The target is 30S ribosomal protein S30 from Cytophagales, or possibly one domain of it. Its site is a face of β-strands with an adjoining loop, where aromatic and other nonpolar side chains lie among charged ones.

Target sequence: MKKTERFQNIKLDIQTEDFDPTSDIMSTIRAELKKLMRIYGNIVGADVYLKESNRSEPDNKMARIRVGVPGQSLFAEASSTTWIQALSDVSGNLKSQILSRH

Starting nanobody: QVQLVESVGGLVQPGDSLRLSCAASGPFVDDYGMAWFRQVPGKEREFVSHITSKGNTNYADSVEGRFTISRDSAKRTVYLQMNTLAPEDTAAYYCAADFGFFDDYENGGYYPSWGQGTLVTVSS

Predicted structure:
């Protein structure tokens, strides 16, 4: 699935491999991005990628988020047993990167 | 993030062949797509080739038919076979990695992980 939307005046691109995300997943993406935008007002766009790992491990729900900021991109990735937790972990990582930059 | 190390490049003559490799290590390496980019000094980095985690390949028009990307999942290594080399192929070659299913595989700005690059020189 691939979807582009305007969310809070920035471009949000969402891409998933071989599945359609549920409404809970979509709501989580928007909520986590909104949290990051409150912490850092200069986010200019975001890309969200969701993929199930080829490996048979139970934490096989992989998420990667790129946030665009002036002059660079910030990336974080994580895996978990659920999409919701993977997205939360990625967002937490991005938050840490943002806070460490001043 | 994935760590990437390119093989040593080389100096070759026009018409020669050269094979580059990119060894990948780190978490989830087998789930990543891999790409080759190249850069001539003073120019922007340009897309060369891409291979998905499932083995699907894409090529820039300038190299299609001459270059072949492949991967050996057991060795966690991606290869670029470069045939019929010409002086315009002279560049620093970089491998890059990401999840590998996104449409914008030609845009280097979407790759979080990069090798250090290796120089290929085709004499004129």
């Amino acid at each position: 699935m691939k979807k582009t939307e305007r969310f809070q005046n920035i471009k949000l691109d969402i891409q998933t491999e071989d599945f359609d995300p549920t409404s809970d997943i979509m709501s989580t993406i928007r909520a986590e991005l909104k949290k990051l935008m409150r912490i850092y007002g200069n986010i200019v766009g975001a890309d969200v990628y969701l993929k199930e790992s080829n490996r048979s491990e139970p934490d096989n729900k992989m998420a990667r988020i790129r946030v665009g900021v002036p002059g660079q991109s910030l990336f974080a990735e994580a895996s978990s047993t659920t999409w919701i937790q993977a997205l939360s972990d990625v967002s937490g990582n991005l938050k840490s990167q943002i806070l460490s930059r001043h | 993030q994935v760590q990437l190390v390119e093989s040593v490049g080389g100096l070759v003559q026009p018409g020669d062949s050269l094979r580059l490799s990119c060894a990948a290590s780190g978490p989830f390496v087998d789930d990543y797509g891999m790409a080759w980019f190249r850069q001539v000094p003073g120019k922007e980095r340009e897309f060369v080739s891409h291979i998905t985690s499932k083995g699907n390949t894409n090529y820039a028009d300038s190299v299609e038919g001459r270059f072949t990307i492949s991967r050996d999942s057991a060795k966690r290594t991606v290869y670029l076979q470069m045939n019929t080399l010409a002086p315009e192929d002279t560049a620093a070659y970089y491998c890059a990695a990401d999840f590998g299913f996104f449409d914008d595989y030609e845009n280097g700005g979407y790759y979080p992980s990069w090798g250090q690059g290796t120089l290929v020189t085709v004499s004129s």

All structures and binding effects here are computed, not measured. Numbering is sequential along each chain and follows no antibody scheme.

Initially, the binder's CDR1 sits near target Ser53, Met62 and Glu77, while CDR3 spreads over target Tyr49, Arg64 and Phe75. Each step is compared with the parent, the best design so far, and its substitutions are dropped unless described as kept.

Step 1 is Y32F, and predicted affinity is sharply down. In CDR1, Tyr32 hydrogen-bonds to target Glu77; with phenylalanine, no reliable pose emerges. Only the hydroxyl is removed, which suggests that this bond helps hold the parent in place.

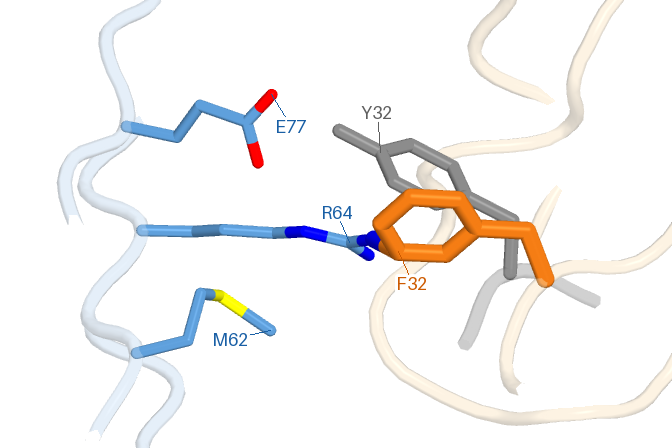
Y32F, with the old side chain gray, the new one orange, and target Met62, Arg64 and Glu77 blue. Only one of the repeated predictions is pictured each time, with dashes for its possible hydrogen bonds; some don't hold up in repeat predictions, and the text doesn't count them.

In step 2, the sequence containing Y111V is predicted to bind far more loosely. Tyr111 in CDR3 only grazes target Phe75, yet the variant cannot be placed with confidence. So faint a contact does not explain the loss; the ring may instead support the loop's shape.

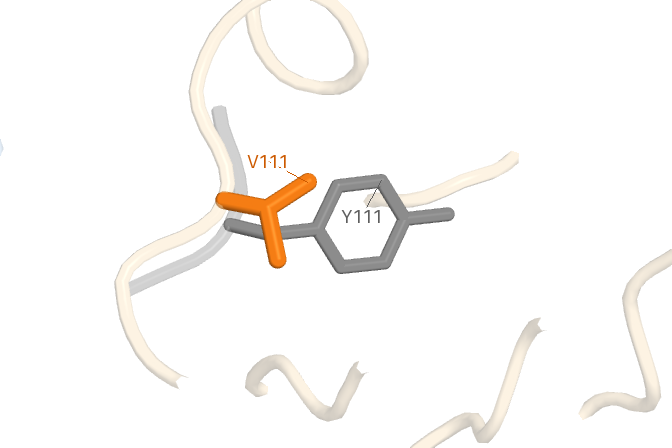
Y111V laid onto the parent's pose, with no target residue close enough to draw.

Under step 3's N58Y+N107D, interaction is expected to be strongly disfavoured. Neither Asn58 in CDR2 nor Asn107 in CDR3 touches the target consistently, and the variant's pose is uncertain. The contacts offer no explanation, and neither substitution can be singled out.

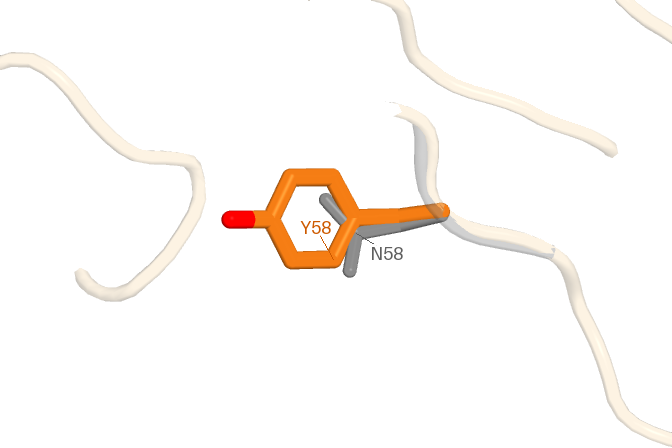
N58Y laid onto the parent's pose, with no target residue in drawing range.

If you make P27R+F99N, as in step 4, modelled binding drops steeply. Pro27 in CDR1 has no lasting target contact, but Phe99 in CDR3 rests against target Met62, Ala63 and Arg64. The variant has no dependable pose. Exchanging a packed ring for a small amide is a plausible cause, though losing the proline could also matter.

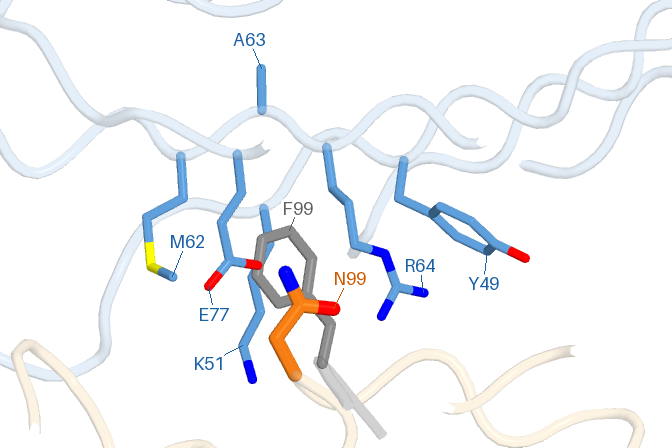
F99N among target Tyr49, Met62, Ala63, Arg64 and Glu77.

Per the model, D103T+P112V in step 5 probably impairs recognition. In CDR3, Asp103 forms a salt bridge with target Lys2, whereas neutral Thr103 just brushes target Gln15. Binder Pro112 lies against target Phe75, and valine meets target Arg64 instead. Either change could account for the cost.

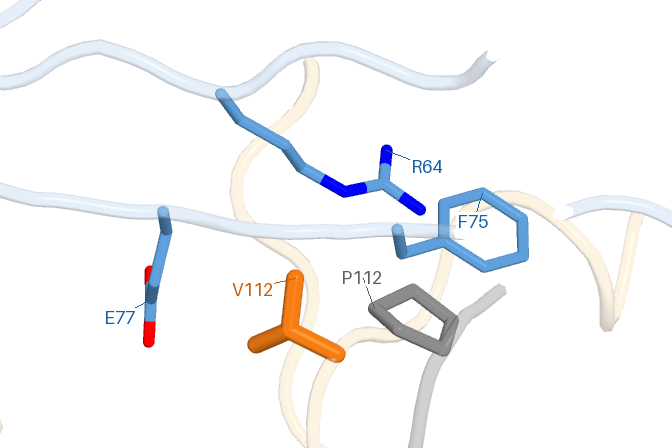
P112V beside target Arg64, Phe75 and Glu77.

Step 6 is F99E+Y111T, and predicted affinity is far down. The binder gives up the ring lying on target Met62, Ala63 and Arg64 and the one skimming target Phe75, and no clear pose remains. Both replacements are polar and nonaromatic, and this step cannot separate their effects.

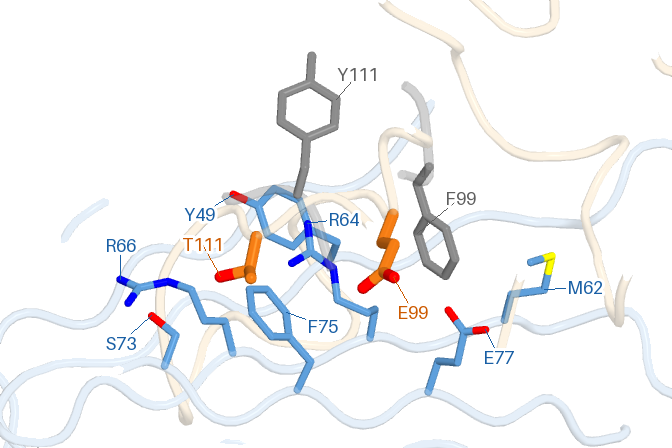
F99E+Y111T laid onto the parent's pose, near target Met62, Arg64, Phe75 and Glu77.

In step 7, the sequence containing Y110W is computed to bind more loosely. Tyr110 in CDR3 leans on target Arg66, while tryptophan settles against target Asp47. The larger ring apparently fails to reproduce the pairing of an aromatic with arginine, which is often favourable.

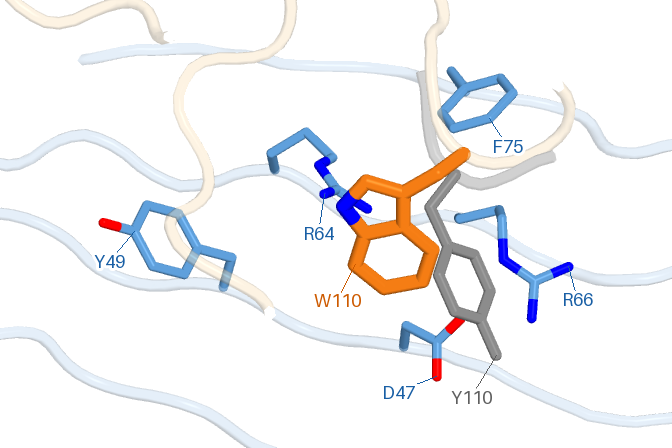
Y110W with target Asp47, Tyr49, Arg64, Arg66 and Phe75.

Under step 8's F99Y+F102Y, interaction is predicted to be disfavoured. Binder Tyr99 loses the packing that phenylalanine makes, while Tyr102, also in CDR3, retains target Tyr49 and adds Gln15. Binder Phe101 trades target Gln15 for Arg66, and CDR1 gains contacts with target Glu77 and Arg64. These gains seem not to offset the loss at position 99, although the substitutions are not tested separately.

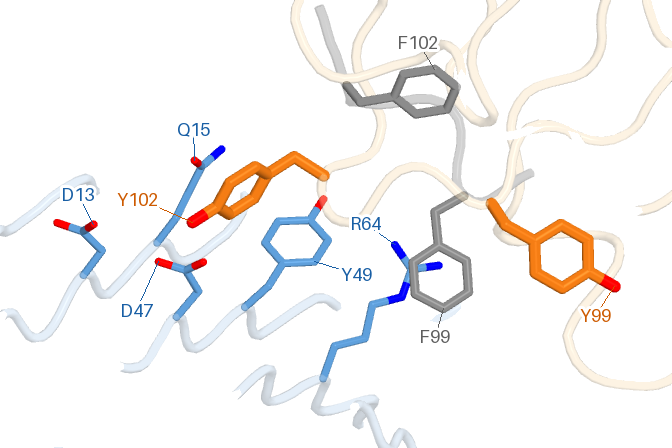
F99Y+F102Y near target Gln15, Asp47, Tyr49 and Arg64, with the parent laid onto the new pose.

If you make Y32M, as in step 9, predicted binding goes down. The binder's hydrogen bond to target Glu77 gives way to a faint touch on target Arg64. Like phenylalanine, methionine has no hydroxyl to donate that bond, which again points to its value in this pose.

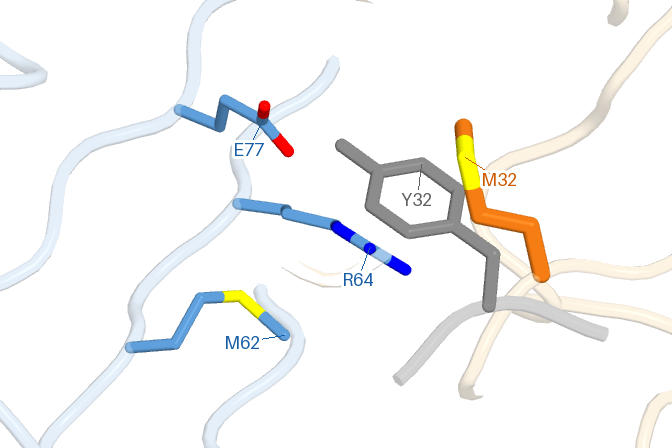
Y32M beside target Met62, Arg64 and Glu77.

Per the model, D98V in step 10 probably impairs recognition severely. Asp98 in CDR3 forms a salt bridge with target Arg64, and the valine variant has no trustworthy placement. The cause could be the missing charge or a poor fit for a branched, nonpolar side chain.

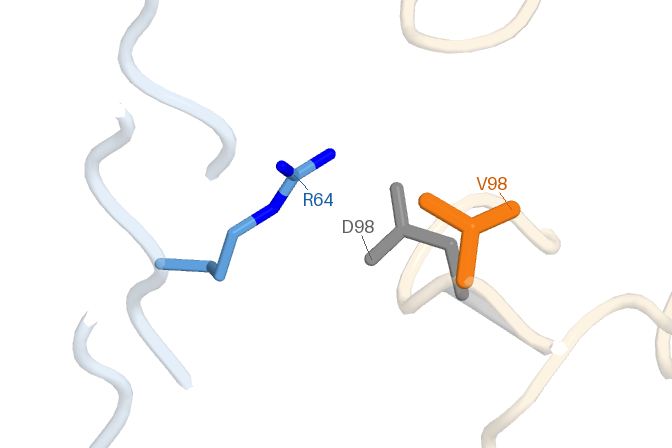
D98V laid onto the parent's pose, beside target Arg64.

Step 11 is F99E alone, and predicted affinity is steeply down. The binder loses its ring against target Met62, Ala63 and Arg64, and its pose becomes uncertain. This substitution is therefore damaging by itself, probably because a carboxylate cannot replace nonpolar packing, even near an arginine.

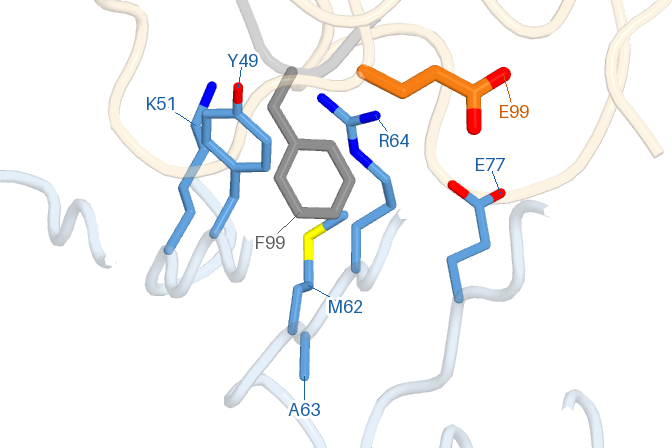
F99E laid onto the parent's pose, among target Met62, Ala63, Arg64 and Glu77.

In step 12, the sequence containing F102H is predicted to bind about as tightly as the parent, which stays in place. Binder Phe102 lies on target Tyr49, whereas histidine finds no regular partner. Binder Phe99 gains target Ala76, and binder Phe101 loses its packing on target Gln15. In this pose, position 102 seems to contribute little that cannot be offset.

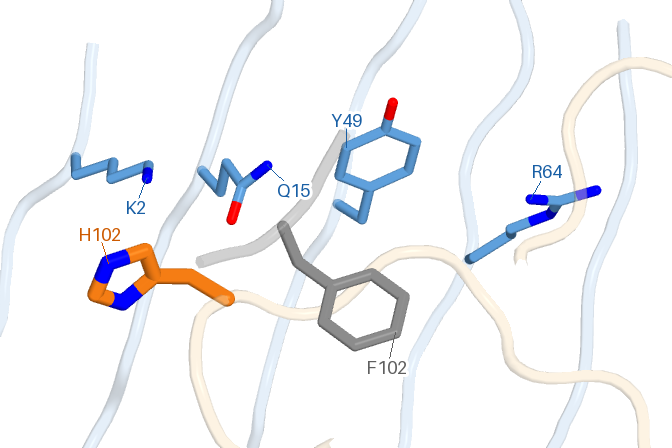
F102H with target Lys2, Gln15, Tyr49 and Arg64.

Under step 13's F99D+F101H, interaction is expected to be heavily disfavoured. In the parent, CDR3's Phe101 nestles among target Gln15, Thr16, Tyr49 and Lys51, with a backbone hydrogen bond to Gln15. The variant yields no convincing pose. Given F99E, the acid replacing binder Phe99 may suffice, so the histidine's share is unknown.

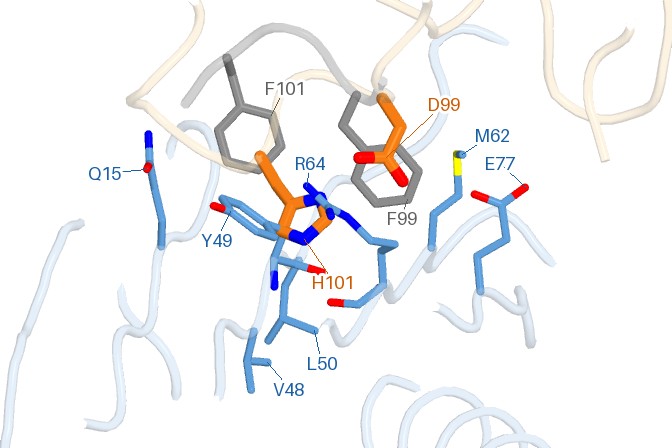
F99D+F101H laid onto the parent's pose, near target Gln15, Tyr49, Met62 and Arg64.

If you make G33D+D98S, as in step 14, predicted binding goes up greatly, and both substitutions are kept. Position 33 in CDR1 has no sustained target contact before or after. Binder Ser98 gives up the salt bridge and only skims target Arg64 and Glu77.

The pose shifts: binder Phe99 gains a backbone hydrogen bond to target Glu77 and packing on Ala78, and binder Phe28 reaches target Asn60. Binder Tyr32, Asp103 and Tyr110 lose their respective hydrogen bond, salt bridge and packing with target Glu77, Lys2 and Arg66. Small, polar serine may permit a seating that valine does not, or binder Asp33 may reshape the loops; the credit belongs to the pair.

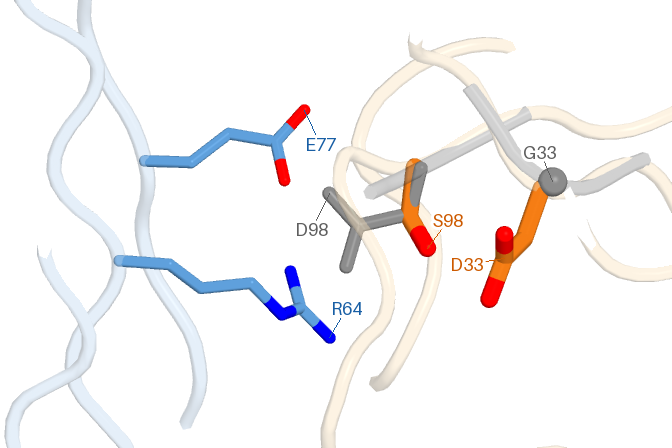
G33D+D98S near target Arg64 and Glu77, with the parent laid onto the new pose.

Per the model, N56S+G108L in step 15 probably enhances recognition, and both are kept. Neither position 56 in CDR2 nor 108 in CDR3 engages the target steadily, before or after. The contacts leave the gain unexplained, though an effect on loop shape is possible.

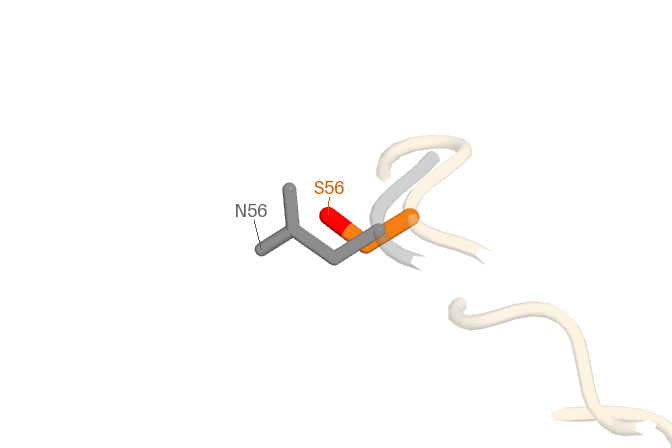
N56S, with no target residue near enough to draw.

Step 16 is F102V, and predicted affinity is sharply down. In this parent, binder Phe102 lies against target Asp47, Arg64, Ile65, Arg66 and Phe75, a different setting from the one where histidine is tolerated. Valine gives no reliable pose, probably because it is too short to cover that surface.

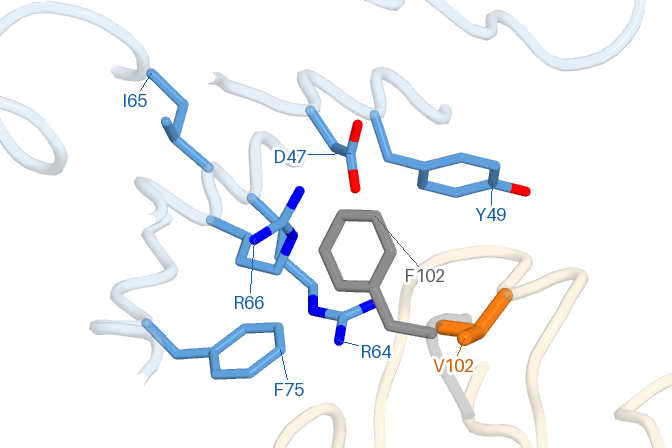
F102V among target Asp47, Arg64, Ile65, Arg66 and Phe75.

In step 17, the sequence containing F102E is predicted to bind far more loosely. Glutamate might seem suited to target Arg64 and Arg66, but the variant cannot be confidently placed. It lacks the ring's flat surface and may be repelled by target Asp47. Together with valine, it suggests that this patch needs a broad side chain.

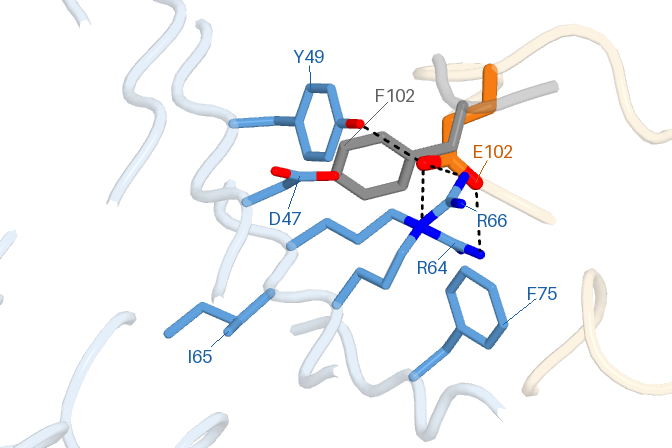
F102E among target Asp47, Arg64, Ile65, Arg66 and Phe75.

Under step 18's F28L, interaction is predicted to be favoured, and the substitution is kept. In CDR1, Phe28 touches target Ser53, Glu57, Asp59, Asn60 and Ser79. Leucine retains target Glu57 and Asn60 and adds Met62. The smaller side chain may fit better beside this polar loop while finding a nonpolar partner in the methionine.

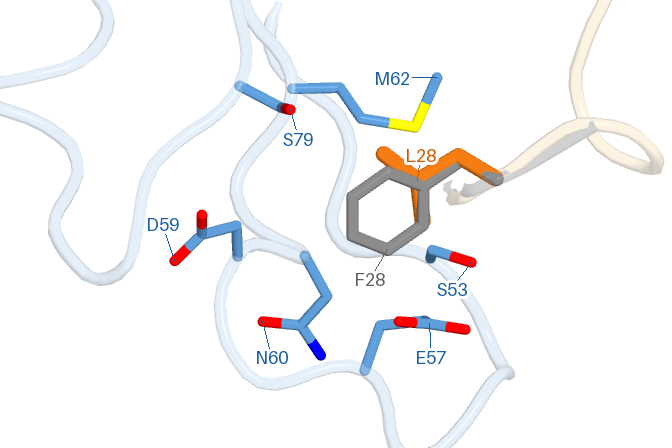
F28L with target Ser53, Glu57, Asp59, Asn60, Met62 and Ser79.

The best design overall carries F28L+G33D+N56S+D98S+G108L and is predicted to bind far better than the start, with a confidently modelled interface.

Final sequence: QVQLVESVGGLVQPGDSLRLSCAASGPLVDDYDMAWFRQVPGKEREFVSHITSKGSTNYADSVEGRFTISRDSAKRTVYLQMNTLAPEDTAAYYCAASFGFFDDYENLGYYPSWGQGTLVTVSS

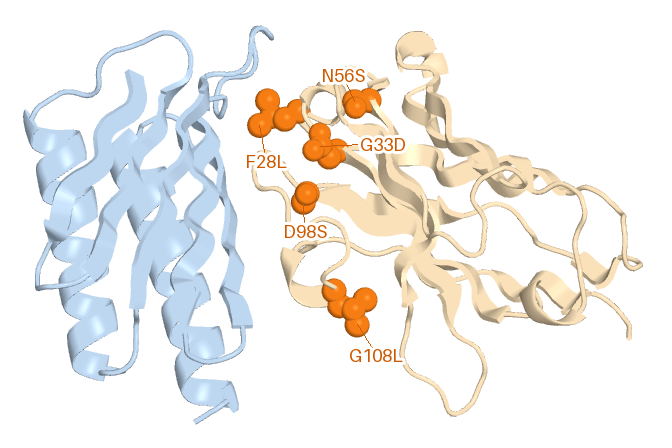
The whole final complex, with the target pale blue, the binder pale orange, and side chains that differ from the start as orange spheres.

The predictions favour a binder that lays CDR3 aromatics across the target's strands. Binder Phe99 covers target Met62 and Glu77 through Ser79, binder Phe101 meets target Gln15 and Tyr49, and binder Phe102 sits among target Asp47, Arg64, Arg66 and Phe75. Binder Tyr110 also rests on target Arg64 and Phe75. Backbone hydrogen bonds link binder Phe99 to target Glu77, and binder Gly100 and Tyr110 to target Arg64.

Around this core, the favoured design has leucine at position 28 and acids at 30, 31 and 104, which pair with target Arg55, Lys51 and Arg66 respectively. Those acids are untested by substitution, as is the binder's framework Arg76, whose like charge sits close to target Arg55.

The predictions favour keeping G33D+D98S and N56S+G108L as pairs, despite their scant direct contact. They argue against polar or acidic replacements for binder Phe99, and against valine or glutamate at 102. In the starting pose they also disfavour valine at binder position 98 or 111, tryptophan at 110 and loss of the Tyr32 hydroxyl, but those preferences need rechecking in the shifted pose, where the same residue can have different partners.